# Redesigning a minibinder against a putative metallo-hydrolase: leucine 53 to serine 56, change by change

The target is a putative metallo-hydrolase from bacteria, and the site poses a mixed chemical problem. One side is greasy, with Pro10, Ile11, Trp60, Pro99 and Met101 of the target close together. Another has Phe169, Pro207 and Tyr208. Between and around them lie polar and charged groups: Gln12, Asp34, Gln64, Ser158, Arg161, Asp163 and His193. A binder has to cover the greasy parts without stranding the polar ones.

Target sequence: MNLHILPSGPIQTIGYLLTEPSRGEAVLIDAPGDILERIEPILTKEGCRLNELWLTHGHWDHTQDAAKVVRATDAQVRAHRDDQRLIETPETMARFLGPGMTLEPVKVDLWMNQGDRFEMLGEPVEVRHVPGHCPGNILFYFPRLRAAFVGDALFNGSVGRTDLPGGSFEVLERSIREQIYTLPEDTQVYPGHGSATTVGDEKAGNPYVAGL

The starting point is a 93-residue minibinder with three helices. Helix 1 brings Tyr30 and Arg33 to the target's Asp34, and Arg33 forms a salt bridge there. Helix 2 lays Phe48, Phe49 and Tyr52 over the Trp60 region. A proline-rich loop runs past the target's Arg161, and helix 3 covers Pro207 and Tyr208.

Starting design: MENRPISTVNLGGQKVTIYPTDAGRELLRYFERQARQYGVSLEDLFEFFAQYLFGSFFPPPAPGSPPRFRRLYRRHFRRFLRYFRRFFRLEVS

Folding the sequences together gives this model.
Amino acid sequence: MNLHILPSGPIQTIGYLLTEPSRGEAVLIDAPGDILERIEPILTKEGCRLNELWLTHGHWDHTQDAAKVVRATDAQVRAHRDDQRLIETPETMARFLGPGMTLEPVKVDLWMNQGDRFEMLGEPVEVRHVPGHCPGNILFYFPRLRAAFVGDALFNGSVGRTDLPGGSFEVLERSIREQIYTLPEDTQVYPGHGSATTVGDEKAGNPYVAGL
Amino acid sequence: MENRPISTVNLGGQKVTIYPTDAGRELLRYFERQARQYGVSLEDLFEFFAQYLFGSFFPPPAPGSPPRFRRLYRRHFRRFLRYFRRFFRLEVS
């Protein structure tokens, strides 16, 4: 299995492409602007099809090219229902987009819930609901790989903003403590923005939400 | 080559004038395509994205936040400038 870390689009939101060449399978986590052009040559080189697109949450920078990716690949989409409006009817959030910006709606095929478990790329996956940045932020945890893709809940030395609609720092703090800081401390944290970190490092020193 | 600024924005309470570089060429082309697609000026679009980018790394204080969050937000401005300088030349005034 190969991990490709692909900061893309106008604010360098990270798309994560996970490929398993031995299975011919791949998953994309978030779809920032221009991500399709980045992943297509990788998929071709490794002999993989894109099986699924996983959306950590529905903010525009994580969903910007999701419809384009789905059209090109027929990938099935996973997301949390609490961000359904952001993902499936993005015009309802138009006032929080850039000047003149519009987003194309994306149909979600598989709605995820707290505690959901499934298999992908030959690996077990666990979903946790981690709201506070937005209502529908979820993480995807690979227990065998000790890797968690957390969207915009937790960053290296920071946390997701909570001042946009549906945000709450109190909710985010609880989510981080209960759902992220309870993962094994050597778990790699892959955020929606910035460099990777670990659960242990953020528990010890995150200036916004430290561990107990 | 001519060095015209892309935009001037307010970040962390300071004016930042942003200039193109070779390292930021792909990102600048992305902004140029988006400005054409949306029918807006490159300057206005870039200002929106720069301000949004800063807030996406470093949370603005929310109502009722501990006072230290305002200090953290101001302190992160220097870290943000270091990151942004990987792609653009910046003049802070």

The structures and the outcomes here all come from computation; nothing has been measured. Each design is compared with the current lead, which changes only when a design is predicted to beat it.

## Leucine 53 to phenylalanine

Leu53 sits on helix 2 of the binder and rests against the target's Ile11. As long as leucine 53 to phenylalanine is included, the binder is predicted to outbind the current lead. Phe53 keeps Ile11 and also reaches Gln12. Elsewhere, binder Leu45 now meets Pro99 and the Arg68 side chain hydrogen-bonds to the backbone of Pro207, while Tyr52 loses its hydrogen bond to Trp60. A larger, aromatic side chain probably covers this greasy edge better. This change is carried forward.

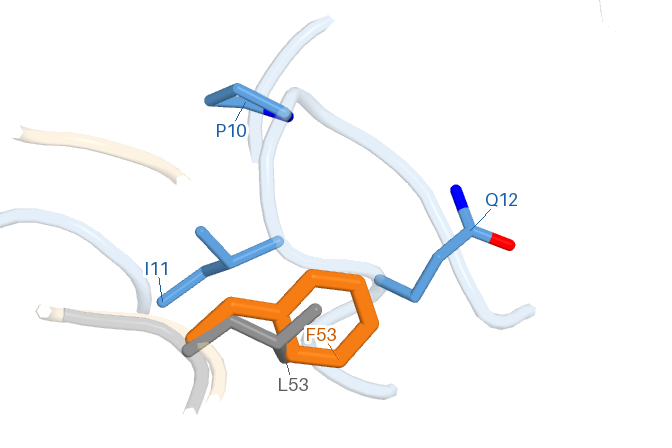
Close-up of leucine 53 to phenylalanine, with the old side chain in gray, the new one in orange and target residues Pro10, Ile11 and Gln12 in blue. Each close-up shows one of several predicted models, with close polar atoms joined by dashes; a bond that most other predictions lack is treated as absent in the text.

## Leucine 72 to arginine

Leu72, on helix 3, nestles against the target's Pro207 and Tyr208. Consider leucine 72 to arginine, which is predicted to worsen binding by a large margin. The model can't place this variant reliably, so there are no new contacts to read. A likely reason is that arginine puts a positive charge where a greasy side chain had been covering a proline and an aromatic ring. The current lead keeps Leu72.

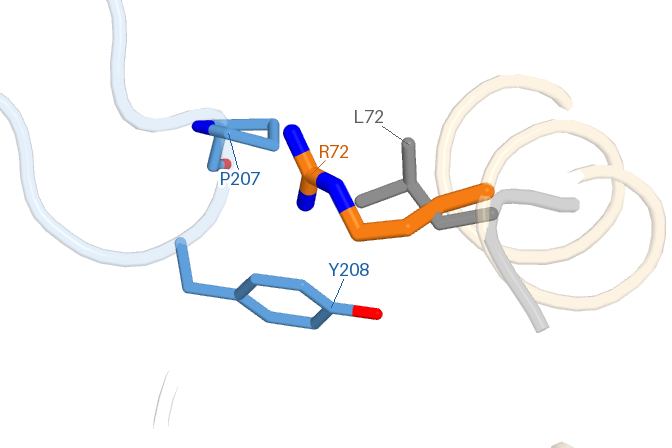
Close-up of leucine 72 to arginine, laid onto the earlier design's pose, with target residues Pro207 and Tyr208.

## Tyrosine 73 to isoleucine

Tyr73 is next door on helix 3, but it only grazes the target's Tyr208. With tyrosine 73 to isoleucine, predicted binding weakens severely. Again the modelled placement is too uncertain to interpret. So slight a contact doesn't account for so large a drop, and the cause stays open. Tyr73 stays.

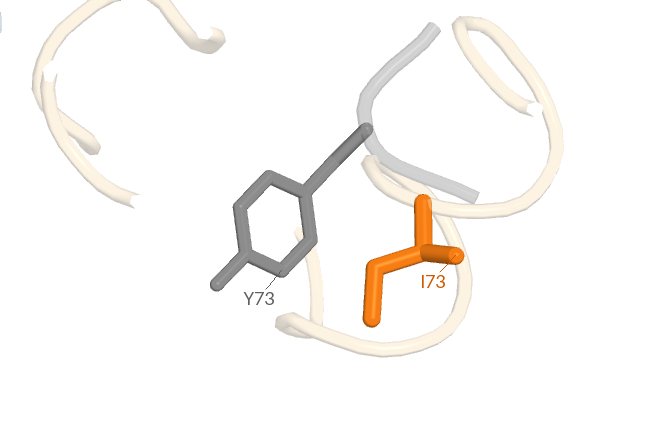
Close-up of tyrosine 73 to isoleucine, laid onto the earlier design's pose, with no target residue close enough to be drawn.

## Phenylalanine 87 to methionine

Phe87, farther along helix 3, makes a marginal contact with the target's Gln12. Our calculations indicate that phenylalanine 87 to methionine disfavors complex formation with the target. Met87 has no lasting contact there. Tyr52 regains a hydrogen bond to Trp60, but Leu45 loses Pro99. Methionine lacks the flat aromatic face of phenylalanine, which may be why Gln12 is left uncovered. The current lead is unchanged.

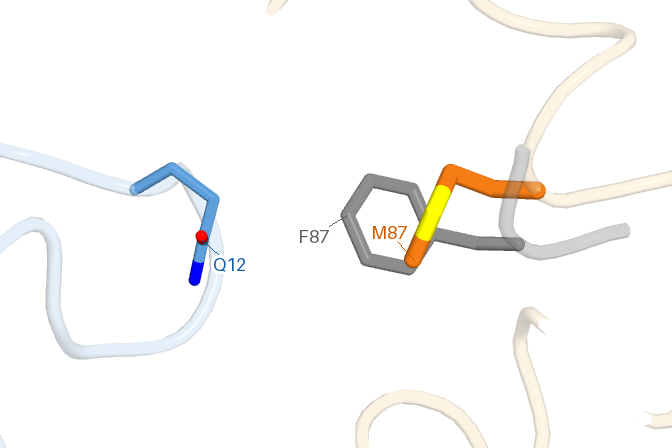
Close-up of phenylalanine 87 to methionine, with target residue Gln12.

## Phenylalanine 49 to methionine

Phe49 is on helix 2, where it touches three target residues: Pro10, Trp60 and Met101. Model output for phenylalanine 49 to methionine: impaired predicted binding to the target. Met49 still meets Pro10 and Trp60 but no longer Met101, and neighboring Phe53 loses Gln12. Methionine is greasy too, so the shortfall may come from losing the aromatic ring. Phe49 stays.

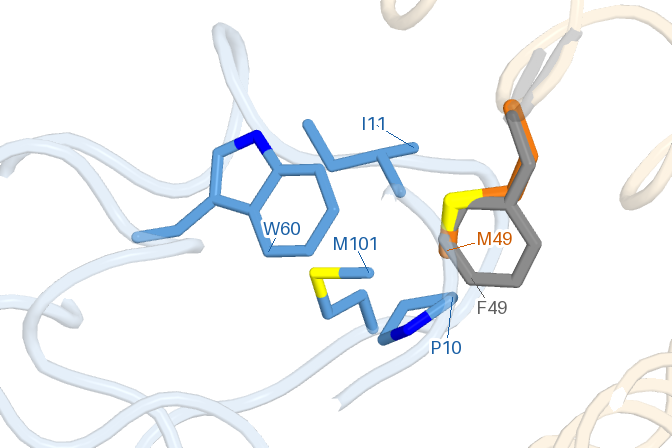
Close-up of phenylalanine 49 to methionine, with target residues Pro10, Ile11, Trp60 and Met101.

## Phenylalanine 31 to tyrosine

Phe31, on helix 1, lies against the target's Pro10. As long as phenylalanine 31 to tyrosine is included, the binder is predicted to outbind the current lead. Tyr31 keeps the contact with Pro10 and adds a hydrogen bond from its side chain to that residue's backbone. The added hydroxyl plausibly explains the gain, since the ring gives up nothing. This change joins phenylalanine 53 in the new lead.

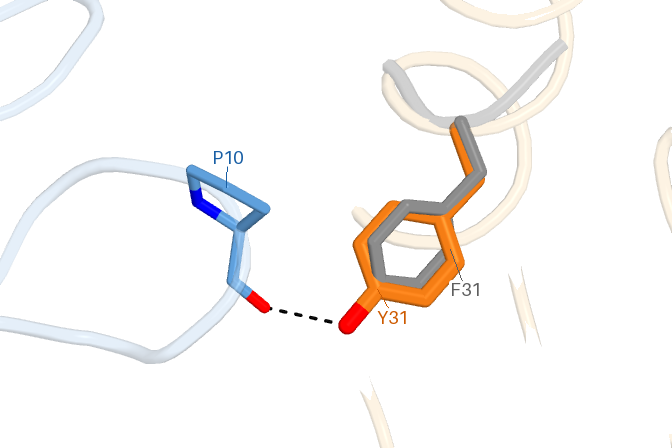
Close-up of phenylalanine 31 to tyrosine, with target residue Pro10.

## Phenylalanine 58 to leucine

Phe58 is in the loop after helix 2 and covers the target's Ser158. Consider phenylalanine 58 to leucine, which is predicted to worsen binding greatly. Leu58 makes only glancing contact with Ser158 and Tyr208. Binder Arg79 does gain a side-chain hydrogen bond to the backbone of Asn156, but that evidently doesn't compensate. The smaller, non-aromatic side chain probably fills this spot poorly. Phe58 stays.

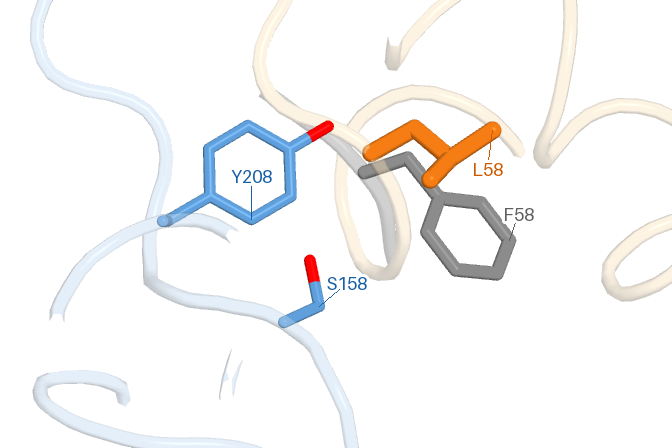
Close-up of phenylalanine 58 to leucine, with target residues Ser158 and Tyr208.

## Proline 59 to phenylalanine

Pro59, the next loop residue, touches the target's Val159, Arg161 and Tyr208. With proline 59 to phenylalanine, predicted binding weakens by a large margin. Yet Phe59 itself touches more of the target, adding Thr162 and Phe169. The losses are next to it: Phe58 leaves Ser158 and Pro60 leaves Asp163. The bulkier ring may be displacing its neighbors. The current lead keeps Pro59.

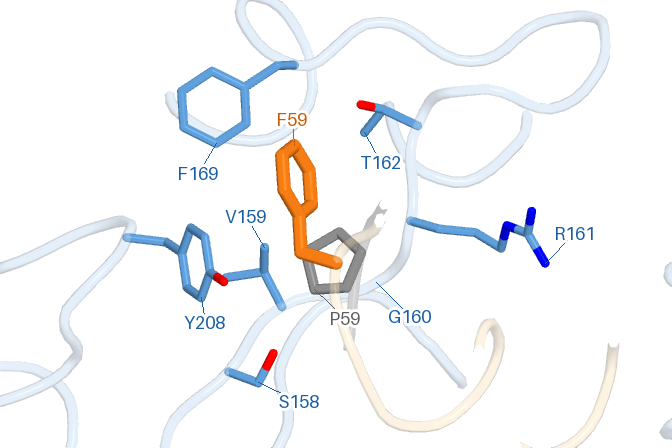
Close-up of proline 59 to phenylalanine, with target residues Ser158, Val159, Gly160, Arg161, Thr162, Phe169 and Tyr208.

## Phenylalanine 69 to tyrosine

Phe69, on helix 3, sits against the target's Phe169 and Tyr208. Our calculations indicate that phenylalanine 69 to tyrosine is neutral toward predicted complex formation with the target. Tyr69 touches the same two residues, and its hydroxyl finds no hydrogen bond to the target. With the aromatic ring preserved, little seems to change. The lead stays as it was, with Phe69.

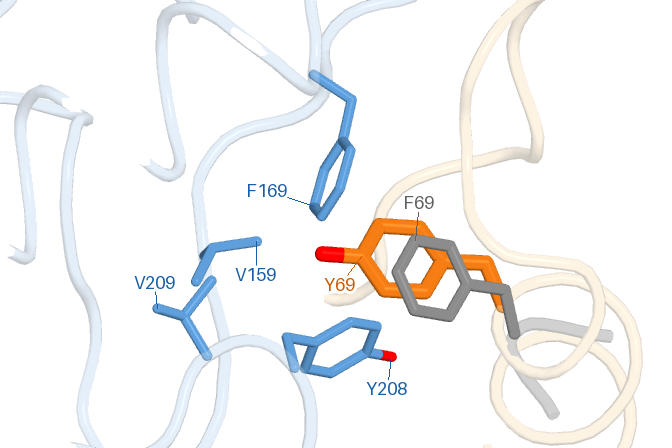
Close-up of phenylalanine 69 to tyrosine, with target residues Val159, Phe169, Tyr208 and Val209.

## Tyrosine 38 to asparagine

Tyr38, on helix 1, covers the target's Gly100 and Met101. Model output for tyrosine 38 to asparagine: essentially unaltered predicted binding to the target. Asn38 keeps Gly100 but loses Met101. Tyr52 regains its hydrogen bond to Trp60 while leaving Leu164, and Leu45 leaves Pro99. These gains and losses may roughly cancel. Tyr38 remains in the lead.

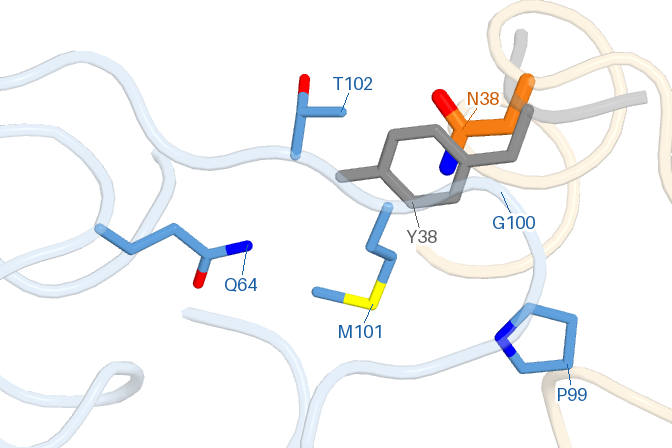
Close-up of tyrosine 38 to asparagine, with target residues Gln64, Pro99, Gly100, Met101 and Thr102.

## Phenylalanine 49 to histidine

Back on helix 2, Phe49 still touches the target's Pro10, Trp60 and Met101. As long as phenylalanine 49 to histidine is included, the binder is predicted to underperform the current lead. His49 keeps Pro10 and Trp60 and loses Met101, much as methionine did. Phe48 also leaves Met101 and Leu45 leaves Pro99, though Tyr52 regains its hydrogen bond to Trp60. Histidine is aromatic but more polar, which probably suits this greasy pocket less well. Phe49 stays.

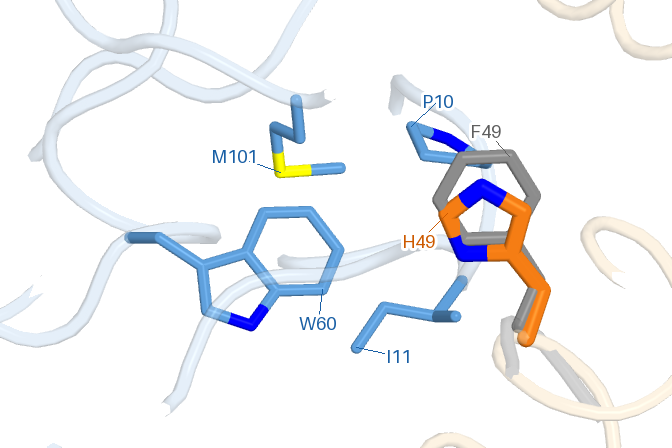
Close-up of phenylalanine 49 to histidine, with target residues Pro10, Ile11, Trp60 and Met101.

## Alanine 62 to serine

Ala62 is in the loop leading to helix 3 and has no lasting contact with the target. Consider alanine 62 to serine, which is predicted to improve binding. Ser62 doesn't touch the target either, and nearby Phe58 loses Ser158 while Pro59 loses Arg161. The contacts don't explain the gain. The change is carried forward all the same, alongside phenylalanine 53 and tyrosine 31.

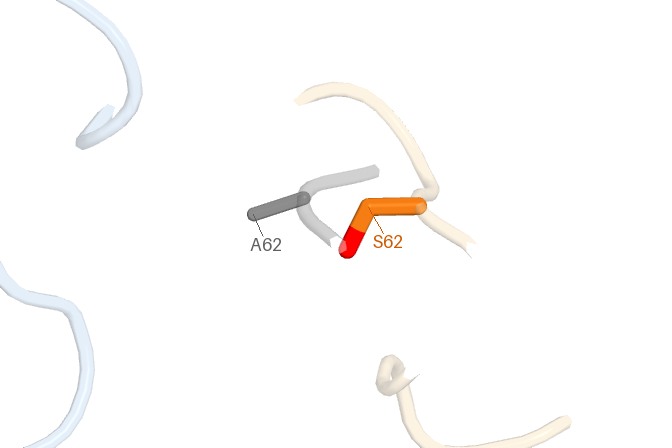
Close-up of alanine 62 to serine, with no target residue close enough to be drawn.

## Phenylalanine 49 to leucine

In the new lead, Phe49 has the same three target neighbors: Pro10, Trp60 and Met101. With phenylalanine 49 to leucine, predicted binding weakens severely. Leu49 holds Pro10 and Trp60 but not Met101, and Leu45 leaves Pro99. The loop regains contacts, with Phe58 on Ser158 and both Pro59 and Pro60 on Arg161, but they don't rescue the design. Leucine is greasy yet smaller and not aromatic, so it probably covers too little here. Phe49 stays.

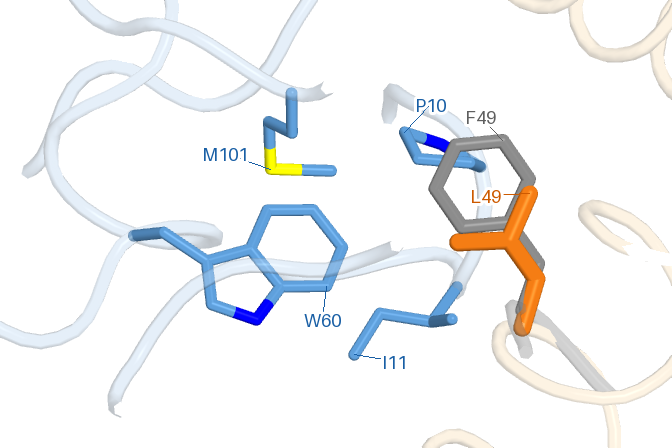
Close-up of phenylalanine 49 to leucine, with target residues Pro10, Ile11, Trp60 and Met101.

## Phenylalanine 87 to tyrosine

Phe87, on helix 3, now lies firmly against the target's Gln12. Our calculations indicate that phenylalanine 87 to tyrosine disfavors complex formation with the target. Tyr87 forms a hydrogen bond to Gln12, but the close packing seen with phenylalanine is gone. One possible reading is that the hydrogen bond is a poor trade for that packing. The lead keeps Phe87.

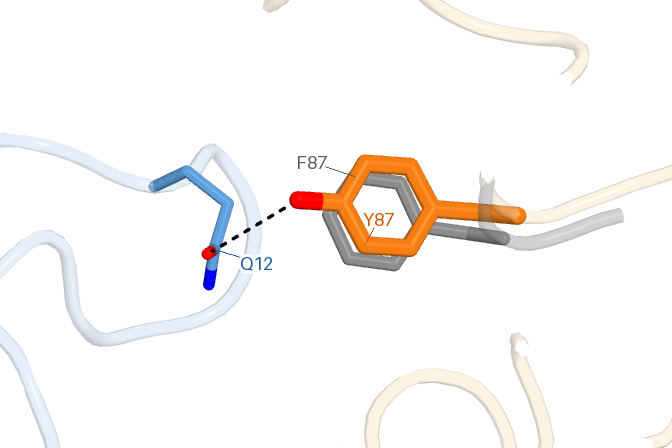
Close-up of phenylalanine 87 to tyrosine, with target residue Gln12.

## Serine 56 to proline

Ser56, on helix 2, rests against the target's His193. Model output for serine 56 to proline: severely impaired predicted binding to the target. Pro56 keeps His193, adds Phe155, and makes a hydrogen bond to Ser158 through its own backbone, while Pro66 gains Phe169. Farther off, Tyr38 and Leu45 lose Met101 and Phe48 loses Trp60. Proline fits poorly within helices, so a disturbed helix 2 is a plausible cause. Ser56 stays.

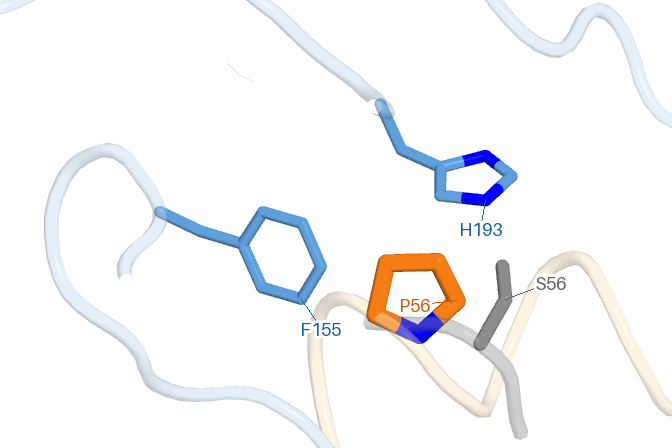
Close-up of serine 56 to proline, with target residues Phe155 and His193.

## The best design overall

The best design carries leucine 53 to phenylalanine, phenylalanine 31 to tyrosine and alanine 62 to serine. It is predicted to bind far better than the starting design.

Final design: MENRPISTVNLGGQKVTIYPTDAGRELLRYYERQARQYGVSLEDLFEFFAQYFFGSFFPPPSPGSPPRFRRLYRRHFRRFLRYFRRFFRLEVS

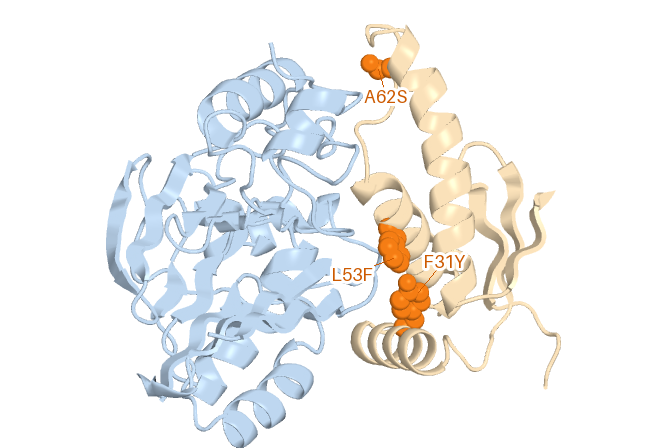
The whole final complex, with the target in pale blue, the binder in pale orange and the side chains that differ from the start as orange spheres.

## What this target wants from a binder

The predictions favor an aromatic surface on helix 2 against the target's Pro10, Ile11, Trp60 and Met101. Position 49 is the most thoroughly tested: phenylalanine is preferred over methionine, histidine and leucine, and all three lose Met101. At position 53, phenylalanine is favored over leucine. At position 31, tyrosine is favored, keeping its ring on Pro10 while bonding to the backbone there.

On helix 3, position 72 favors greasy leucine over charged arginine, and position 69 accepts either phenylalanine or tyrosine. Position 87 favors phenylalanine over methionine and tyrosine, so a new hydrogen bond to Gln12 isn't enough by itself. Position 73 favors tyrosine over isoleucine, for reasons the contacts don't show. In the loop, phenylalanine 58 and proline 59 are both worth keeping, and serine at 62 helps without a visible cause. Position 38 tolerates asparagine.

Tyr30 and Arg33 address the target's Asp34 throughout, but neither was varied, so their importance is only inferred. What to avoid, on these predictions, is charge against Pro207 and Tyr208, proline within helix 2 at position 56, and judging a change by the number of contacts it adds: proline 59 to phenylalanine gains contacts of its own and still fares far worse.